# Side-chain changes in an antibody Fv modelled against a plant pentacotripeptide-repeat region

The starting design is an antibody Fv that sits against the largely helical pentacotripeptide-repeat region of a PRORP domain-containing protein from Mesangiospermae. All structures and outcomes here are computed predictions, and no binding has been measured.

Starting design: VH: QVQLVQSGAEVKKPGSSVKVSCKASGYTSRWSAIHWVRQAPGQGLEWIGYILPYYGFTEYNQKFKDKATITADESTNTAYMELSSLRSEDTAVYYCARSNDGLGYWGQGTLVTVSS VL: DIQMTQSPSTLSASVGDRVTITCSASSSVEDVHWYQQKPGKAPKLLIYTTDKRYSGVPARFSGSGSGTEFTLTISSLQPDDFATYYCHQSDSLPSTFGQGTKVEVK

Target: MNRRGIPGEPDSYILLIKSYLSKGEPADAKTALDSMIEGGHIPESSLFRSVIESLFEDGRVQTASRVMKSMVEKGVMENMDLVAKILEALFMRGHVEEALGRIDLLMQSGCALQFDSLLSVLAEKGKTIAALKLLDFALREIAV

The predicted pose of the binder on its target:
């Protein structure tokens, strides 16, 4: 079987993605998901979740974040609990540029964000500068 | 189309400072970071740091923490990098670049020459 | 800091050759990016996130790899491809570049 699959029907992509996930191969699952999207098919929220969770659990936080970005750009607004976990992990690993970019995307897409939770995690972990920048961002968005 | 236009070449004496500018056009995104990268003559690329102009957040390569100061003026879409206490080994081309899954847009570079 | 080591440092090749450049990370990274640079010019992004071609990049350029080992492949070298190539990780701060691989005329 070709690892990347053959472009075609959405069911073929879904089966291929699920096969990679069952084998513990989330990077290949993501490649197949990208091909599905490039082929003009919009994955269901549960399929996005499965890929994102597998990447996140494999320690591929920035890769999970990129799949989350694709999900939001395609109008799939579910999985906000997983989104919050990804944002927290990005901040904790020092990926502040990426985290703030994702927050901006989510706000522009109308997603509700729990700033209190994010601020609490950052403050607890001693990320004071990042917490202050997130607070400043939140205050600018409220004032507007 | 994003463009990054940098200030002109500088010739400096050891011990002085220099401030390089990087003006971005089409700079409306809050997530648009400006990175600084240097290249000494005949050498490779070395990351200095970045700024998120809207948020005012900076990160530095520890090697350059006491050498470079990165600032921005959001109202003019311009980032700046000041190099202090210049030495001959600071002679390089200094690039600004825009971050978005890799560095997709680069300024033309600013040659800073420090002659002793 | 994550050290990125490219191999080879210099490569002599002819038009039409298949060229492979490797990039080895001192510890695991999620992805690498690849840049092309010609003398006197700024670098140009070729491949981002390991295997995605940047806008306007010819299909003869491809990237692959995972963990600590990544490759850039030029399937059929063209005259425009004689340049220096850099890999780059932004997974861990400071972001770091490989030392470069110069592809030159045989």

Numbering is sequential along each chain. Heavy-chain Ala33, His35, Tyr50, Leu52 and Ser99 surround target Glu97, while heavy-chain Tyr55 and Phe57 rest on target Leu100 and Val96, respectively. Light-chain Glu30 hydrogen-bonds to the target backbone from Val61 to Thr63, and both light-chain Asp31 and heavy-chain Asp101 form salt bridges with target Arg66.

Each design is made from, and compared with, the parent sequence, meaning the best design up to that point.

## 1. Heavy-chain Tyr50Glu, light-chain Asp51Tyr

Heavy-chain Tyr50Glu with light-chain Asp51Tyr leaves predicted binding essentially unchanged. A ring lying against target Glu97 gives way to a nearby like charge, while light-chain position 51 stays peripheral. New contacts from heavy-chain Tyr55 to target Arg140 and Glu141 may offset the repulsion. Neither change is kept.

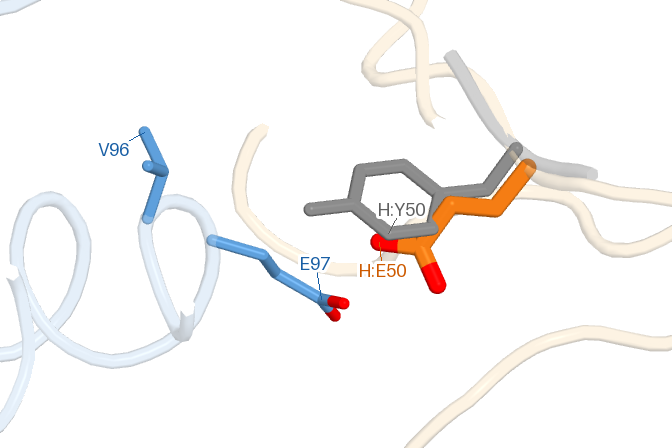
Heavy-chain Tyr50Glu beside target Val96 and Glu97, with the old side chain gray, the new one orange and target residues blue. In every panel, a dashed line is a polar contact in that particular model; the description keeps to bonds found in a majority of the models.

## 2. Heavy-chain Arg30Thr and Ser99Arg

With heavy-chain Arg30Thr and Ser99Arg, the design ranks level with the parent sequence, which stands. Position 30 loses its salt bridges to target Asp104 and Glu141 and its contact with Phe137. The new arginine pairs with target Glu97, so loss and gain may cancel.

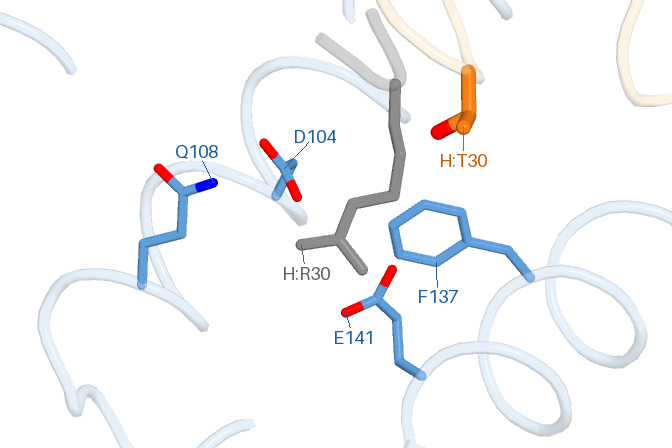
Heavy-chain Arg30Thr with target Asp104, Phe137 and Glu141.

## 3. Heavy-chain Ala33Arg, light-chain Asp31Asn

Combining heavy-chain Ala33Arg and light-chain Asp31Asn is strongly disfavored by the calculation, and both are dropped. The complex cannot be modelled reliably. Arginine probably crowds the space where alanine meets target Glu97, and asparagine lacks the charge that paired with target Arg66.

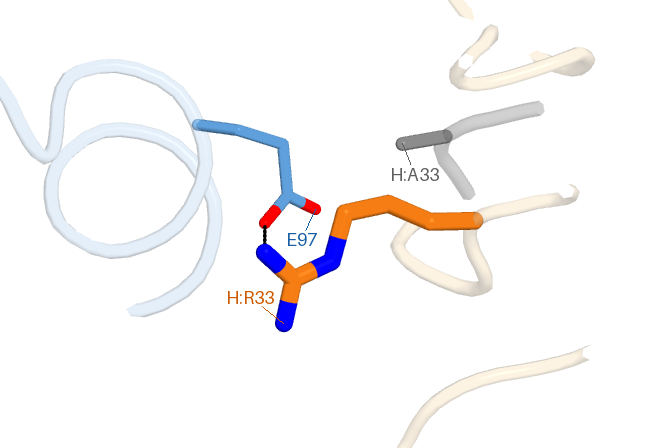
Heavy-chain Ala33Arg beside target Glu97.

## 4. Heavy-chain Ala33Ser and Tyr54Phe

Heavy-chain Ala33Ser and Tyr54Phe make little difference to the ranking and are not retained. Serine stays against target Glu97 and adds a hydrogen bond, suggesting that a small polar group fits there. Phenylalanine only grazes target Arg140, where tyrosine made closer contact, and heavy-chain Arg30 loses its salt bridge to target Asp104.

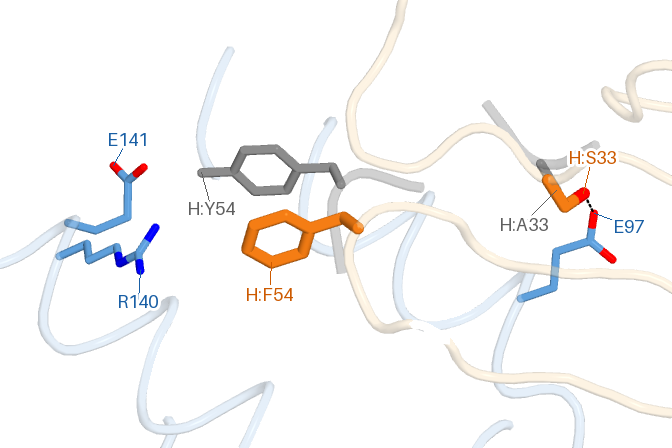
Heavy-chain Tyr54Phe and Ala33Ser with target Glu97, Arg140 and Glu141.

## 5. Heavy-chain Phe57Ser and Asp101Glu

After heavy-chain Phe57Ser and Asp101Glu, predicted binding is reduced, so the parent sequence stays. The ring on target Val96 is gone, and serine touches target Lys133 instead. Because glutamate preserves the salt bridge to target Arg66, lost hydrophobic packing is the likelier cause. A new salt bridge from heavy-chain Glu59 to target Lys133 apparently does not compensate.

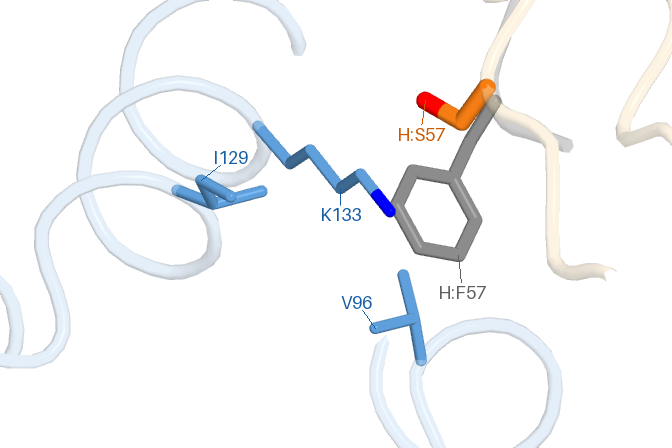
Heavy-chain Phe57Ser with target Val96, Ile129 and Lys133.

## 6. Heavy-chain Tyr55Trp and Ser99Tyr

Heavy-chain Tyr55Trp plus Ser99Tyr is neither favored nor disfavored by the calculation, and is set aside. Tryptophan keeps contact with target Leu100 and reaches Phe137, but the backbone hydrogen bond with target Lys133 disappears. Position 99 trades its hydrogen bond to target Glu97 for packing. Added surface contact may balance the lost polar bonds.

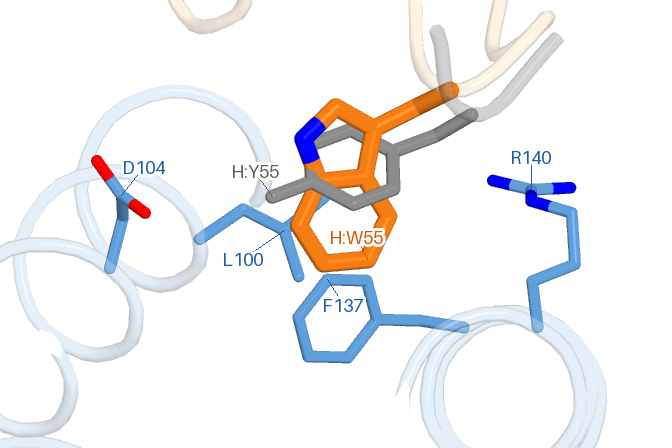
Heavy-chain Tyr55Trp with target Leu100, Phe137 and Arg140.

## 7. Heavy-chain Tyr55Phe, light-chain Asp91Thr

With heavy-chain Tyr55Phe and light-chain Asp91Thr, predicted binding is improved, and both enter the parent sequence. Without its hydroxyl, the ring lies against target Ala130, Lys133 and Leu134 as well as Leu100, plausibly suiting this largely nonpolar patch better. Threonine preserves the backbone hydrogen bond to target His95, and light-chain Leu93 gains contact with target Gly94. Either change could contribute.

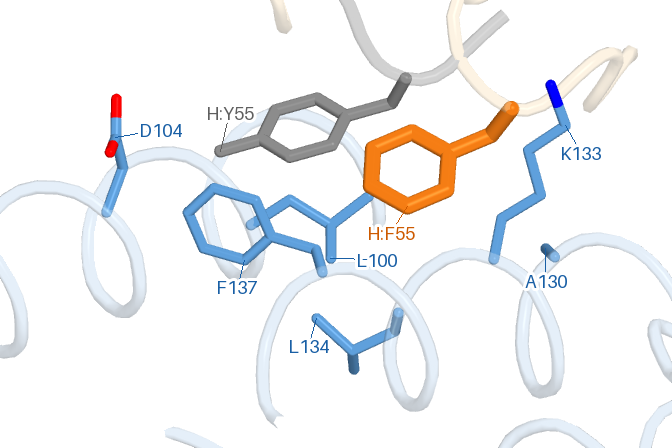
Heavy-chain Tyr55Phe among target Leu100, Ala130, Lys133 and Leu134.

## 8. Heavy-chain Ser99Gly, light-chain Ser95Leu

The design carrying heavy-chain Ser99Gly and light-chain Ser95Leu ranks about the same and is not adopted. Position 99 only brushes target Glu97 before and after, and light-chain position 95 makes no lasting contact, so little seems to be at stake. Elsewhere, light-chain Glu30 gains a salt bridge to target Arg93, while heavy-chain Phe55 loses target Leu134.

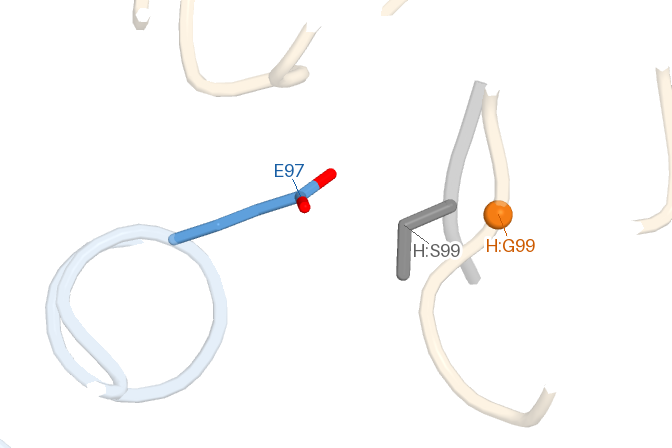
Heavy-chain Ser99Gly beside target Glu97.

## 9. Heavy-chain Leu52Tyr, light-chain Glu30Arg

Heavy-chain Leu52Tyr with light-chain Glu30Arg ranks far worse and is discarded. The Fv's placement becomes uncertain, so any explanation rests on the old contacts. Glutamate can accept hydrogen bonds from the target backbone at Val61 to Thr63, a role the arginine side chain cannot fill, and target Arg60 may repel it. Tyrosine may also be too bulky beside target Glu97.

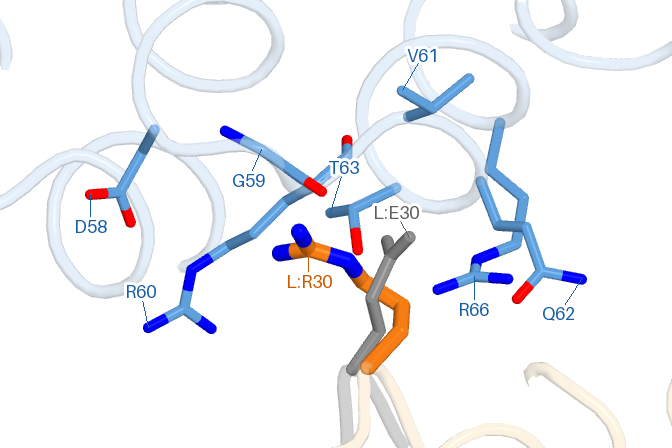
Light-chain Glu30Arg, superimposed on the parent pose, with target Arg60, Val61, Gln62 and Thr63.

## 10. Heavy-chain Leu52Ile and Asn100Lys

Heavy-chain Leu52Ile and Asn100Lys are together favored by the calculation and carried forward. Isoleucine keeps contact with target Glu97 and adds Val96. Heavy-chain Phe55 now also reaches target Val96 and Leu122, and heavy-chain Trp31 hydrogen-bonds to the backbone of target Leu100. Neither asparagine nor lysine engages the target steadily, so tighter hydrophobic packing is a plausible explanation, although the lysine could act indirectly.

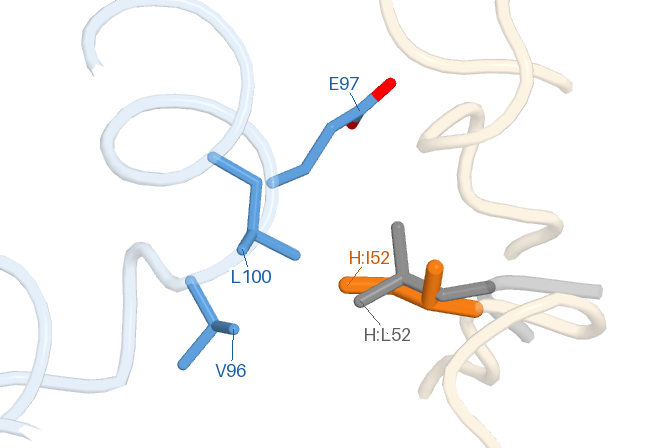
Heavy-chain Leu52Ile with target Val96, Glu97 and Leu100.

## 11. Heavy-chain Phe55Ser, light-chain Glu30Met

When heavy-chain Phe55Ser accompanies light-chain Glu30Met, predicted binding is sharply reduced, and neither is kept. No dependable binding geometry emerges. Serine is presumably too small to cover the patch around target Val96, Leu100 and Leu134, while methionine cannot reproduce the carboxylate's hydrogen bonds around target Thr63.

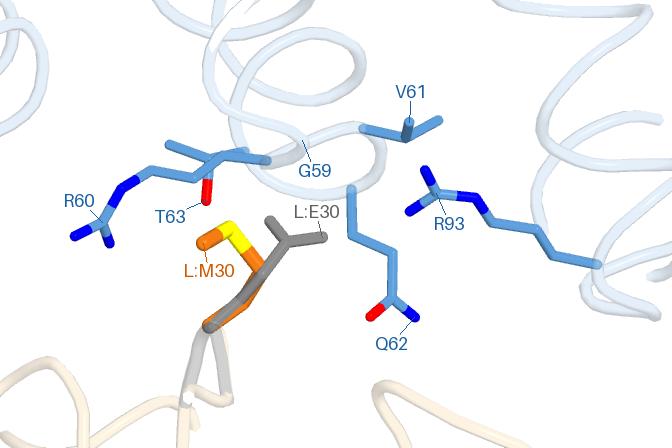
Light-chain Glu30Met, overlaid on the parent pose, with target Arg60, Val61, Gln62 and Thr63.

## 12. Heavy-chain Ala33Arg, light-chain Glu30Val

Pairing heavy-chain Ala33Arg with light-chain Glu30Val gives a design that ranks much worse, leaving the parent sequence in place. Its contacts are too uncertain to interpret. Arginine may again be too large beside target Glu97, and the valine side chain offers no hydrogen bonds to target Val61, Gln62 or Thr63.

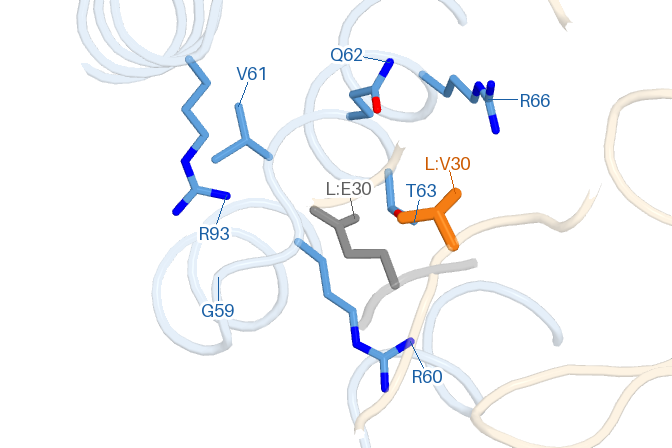
Light-chain Glu30Val with target Arg60, Val61, Gln62 and Thr63.

## 13. Heavy-chain Ala33Pro, light-chain Ser90Thr

Heavy-chain Ala33Pro with light-chain Ser90Thr is heavily disfavored by the calculation and dropped. Proline still touches target Glu97 but, having no amide hydrogen, loses the backbone hydrogen bond to it. Heavy-chain Trp31 loses its bond to target Leu100, and heavy-chain Phe55 its contact with target Val96 and Leu122. Light-chain position 90 remains marginal, making proline the more probable cause.

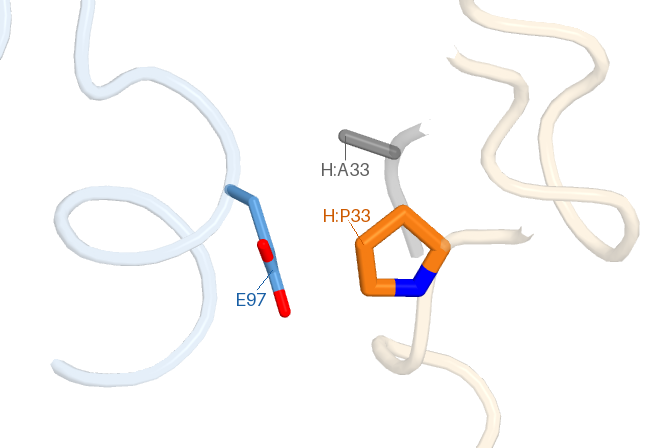
Heavy-chain Ala33Pro beside target Glu97.

## 14. Heavy-chain Phe57Tyr and Thr58Ser

With heavy-chain Phe57Tyr and Thr58Ser, the design ranks better and becomes the parent sequence. Tyrosine retains the ring's contacts with target Val96, Leu122, Lys127 and Ala130, and adds a hydrogen bond to target Lys125. That addition may outweigh the losses: position 58 keeps only its backbone bond to target Lys127, and heavy-chain Trp31 no longer bonds to the backbone of target Leu100.

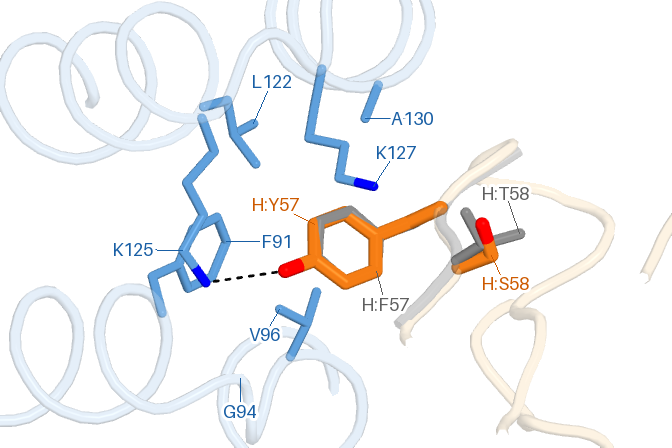
Heavy-chain Phe57Tyr and Thr58Ser with target Val96, Leu122, Lys125 and Lys127.

## 15. Heavy-chain Ser99Pro, light-chain Thr49Phe

Following heavy-chain Ser99Pro and light-chain Thr49Phe, predicted binding is effectively unchanged, and neither is adopted. Proline gives up a hydrogen bond to target Glu97, whereas phenylalanine lies against target Arg66, which threonine hardly reached. These effects may offset each other.

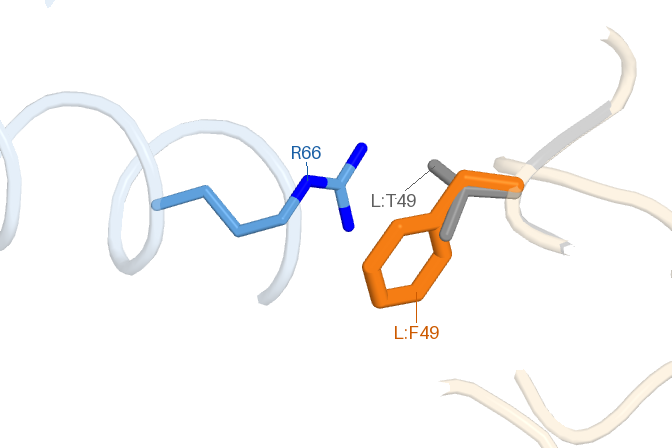
Light-chain Thr49Phe beside target Arg66.

## 16. Heavy-chain Pro53Ala and Tyr57Thr

Heavy-chain Pro53Ala with Tyr57Thr ranks worse and is not kept. Alanine loses only a glancing contact with target Lys133. Threonine retains target Ala130 but loses Val96, Leu122, Lys127 and the hydrogen bond to Lys125. As in design 5, removing the ring at heavy-chain position 57 is the likelier cause.

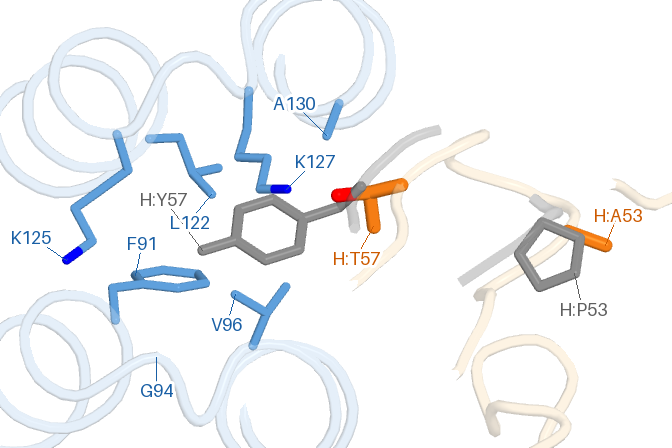
Heavy-chain Tyr57Thr and Pro53Ala with target Val96, Leu122, Lys125 and Ala130.

## The final design and what the predictions favor

Design 14 is the best overall, ranking far better than the start, with a confidently modelled interface. It carries heavy-chain Leu52Ile, Tyr55Phe, Phe57Tyr, Thr58Ser and Asn100Lys, plus light-chain Asp91Thr.

Final design: VH: QVQLVQSGAEVKKPGSSVKVSCKASGYTSRWSAIHWVRQAPGQGLEWIGYIIPYFGYSEYNQKFKDKATITADESTNTAYMELSSLRSEDTAVYYCARSKDGLGYWGQGTLVTVSS VL: DIQMTQSPSTLSASVGDRVTITCSASSSVEDVHWYQQKPGKAPKLLIYTTDKRYSGVPARFSGSGSGTEFTLTISSLQPDDFATYYCHQSTSLPSTFGQGTKVEVK

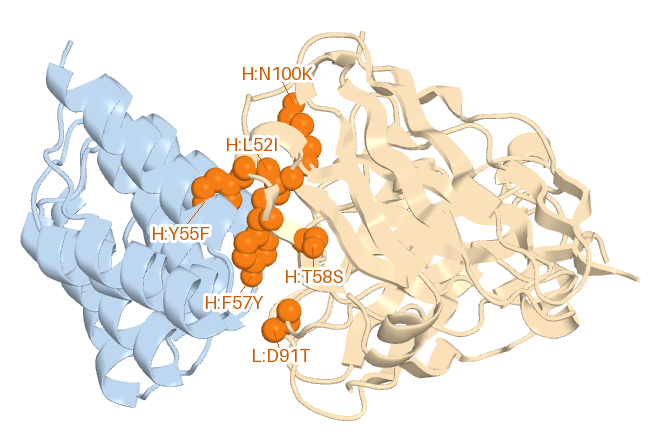
The final complex, with the target pale blue, the binder pale orange and side chains that differ from the start as orange spheres.

Because the changes come in pairs, preferences at individual positions are inferences. The predictions favor close hydrophobic coverage of target Val96, Leu100, Leu122, Ala130 and Leu134 by the second heavy-chain binding loop. Isoleucine suits position 52, phenylalanine position 55, and tyrosine position 57, where its hydroxyl can reach target Lys125.

Around this patch, they favor a small residue with a free backbone amide at heavy-chain position 33, facing target Glu97. They also favor glutamate at light-chain position 30, against the target backbone from Val61 to Thr63, and, more tentatively, aspartate at light-chain position 31 beside target Arg66. Heavy-chain position 99 tolerates very different side chains, so a modelled hydrogen bond does not by itself mark a position as essential.

The predictions argue against arginine or proline at heavy-chain position 33, small polar residues in place of the rings at heavy-chain positions 55 and 57, and basic or nonpolar replacements for light-chain Glu30.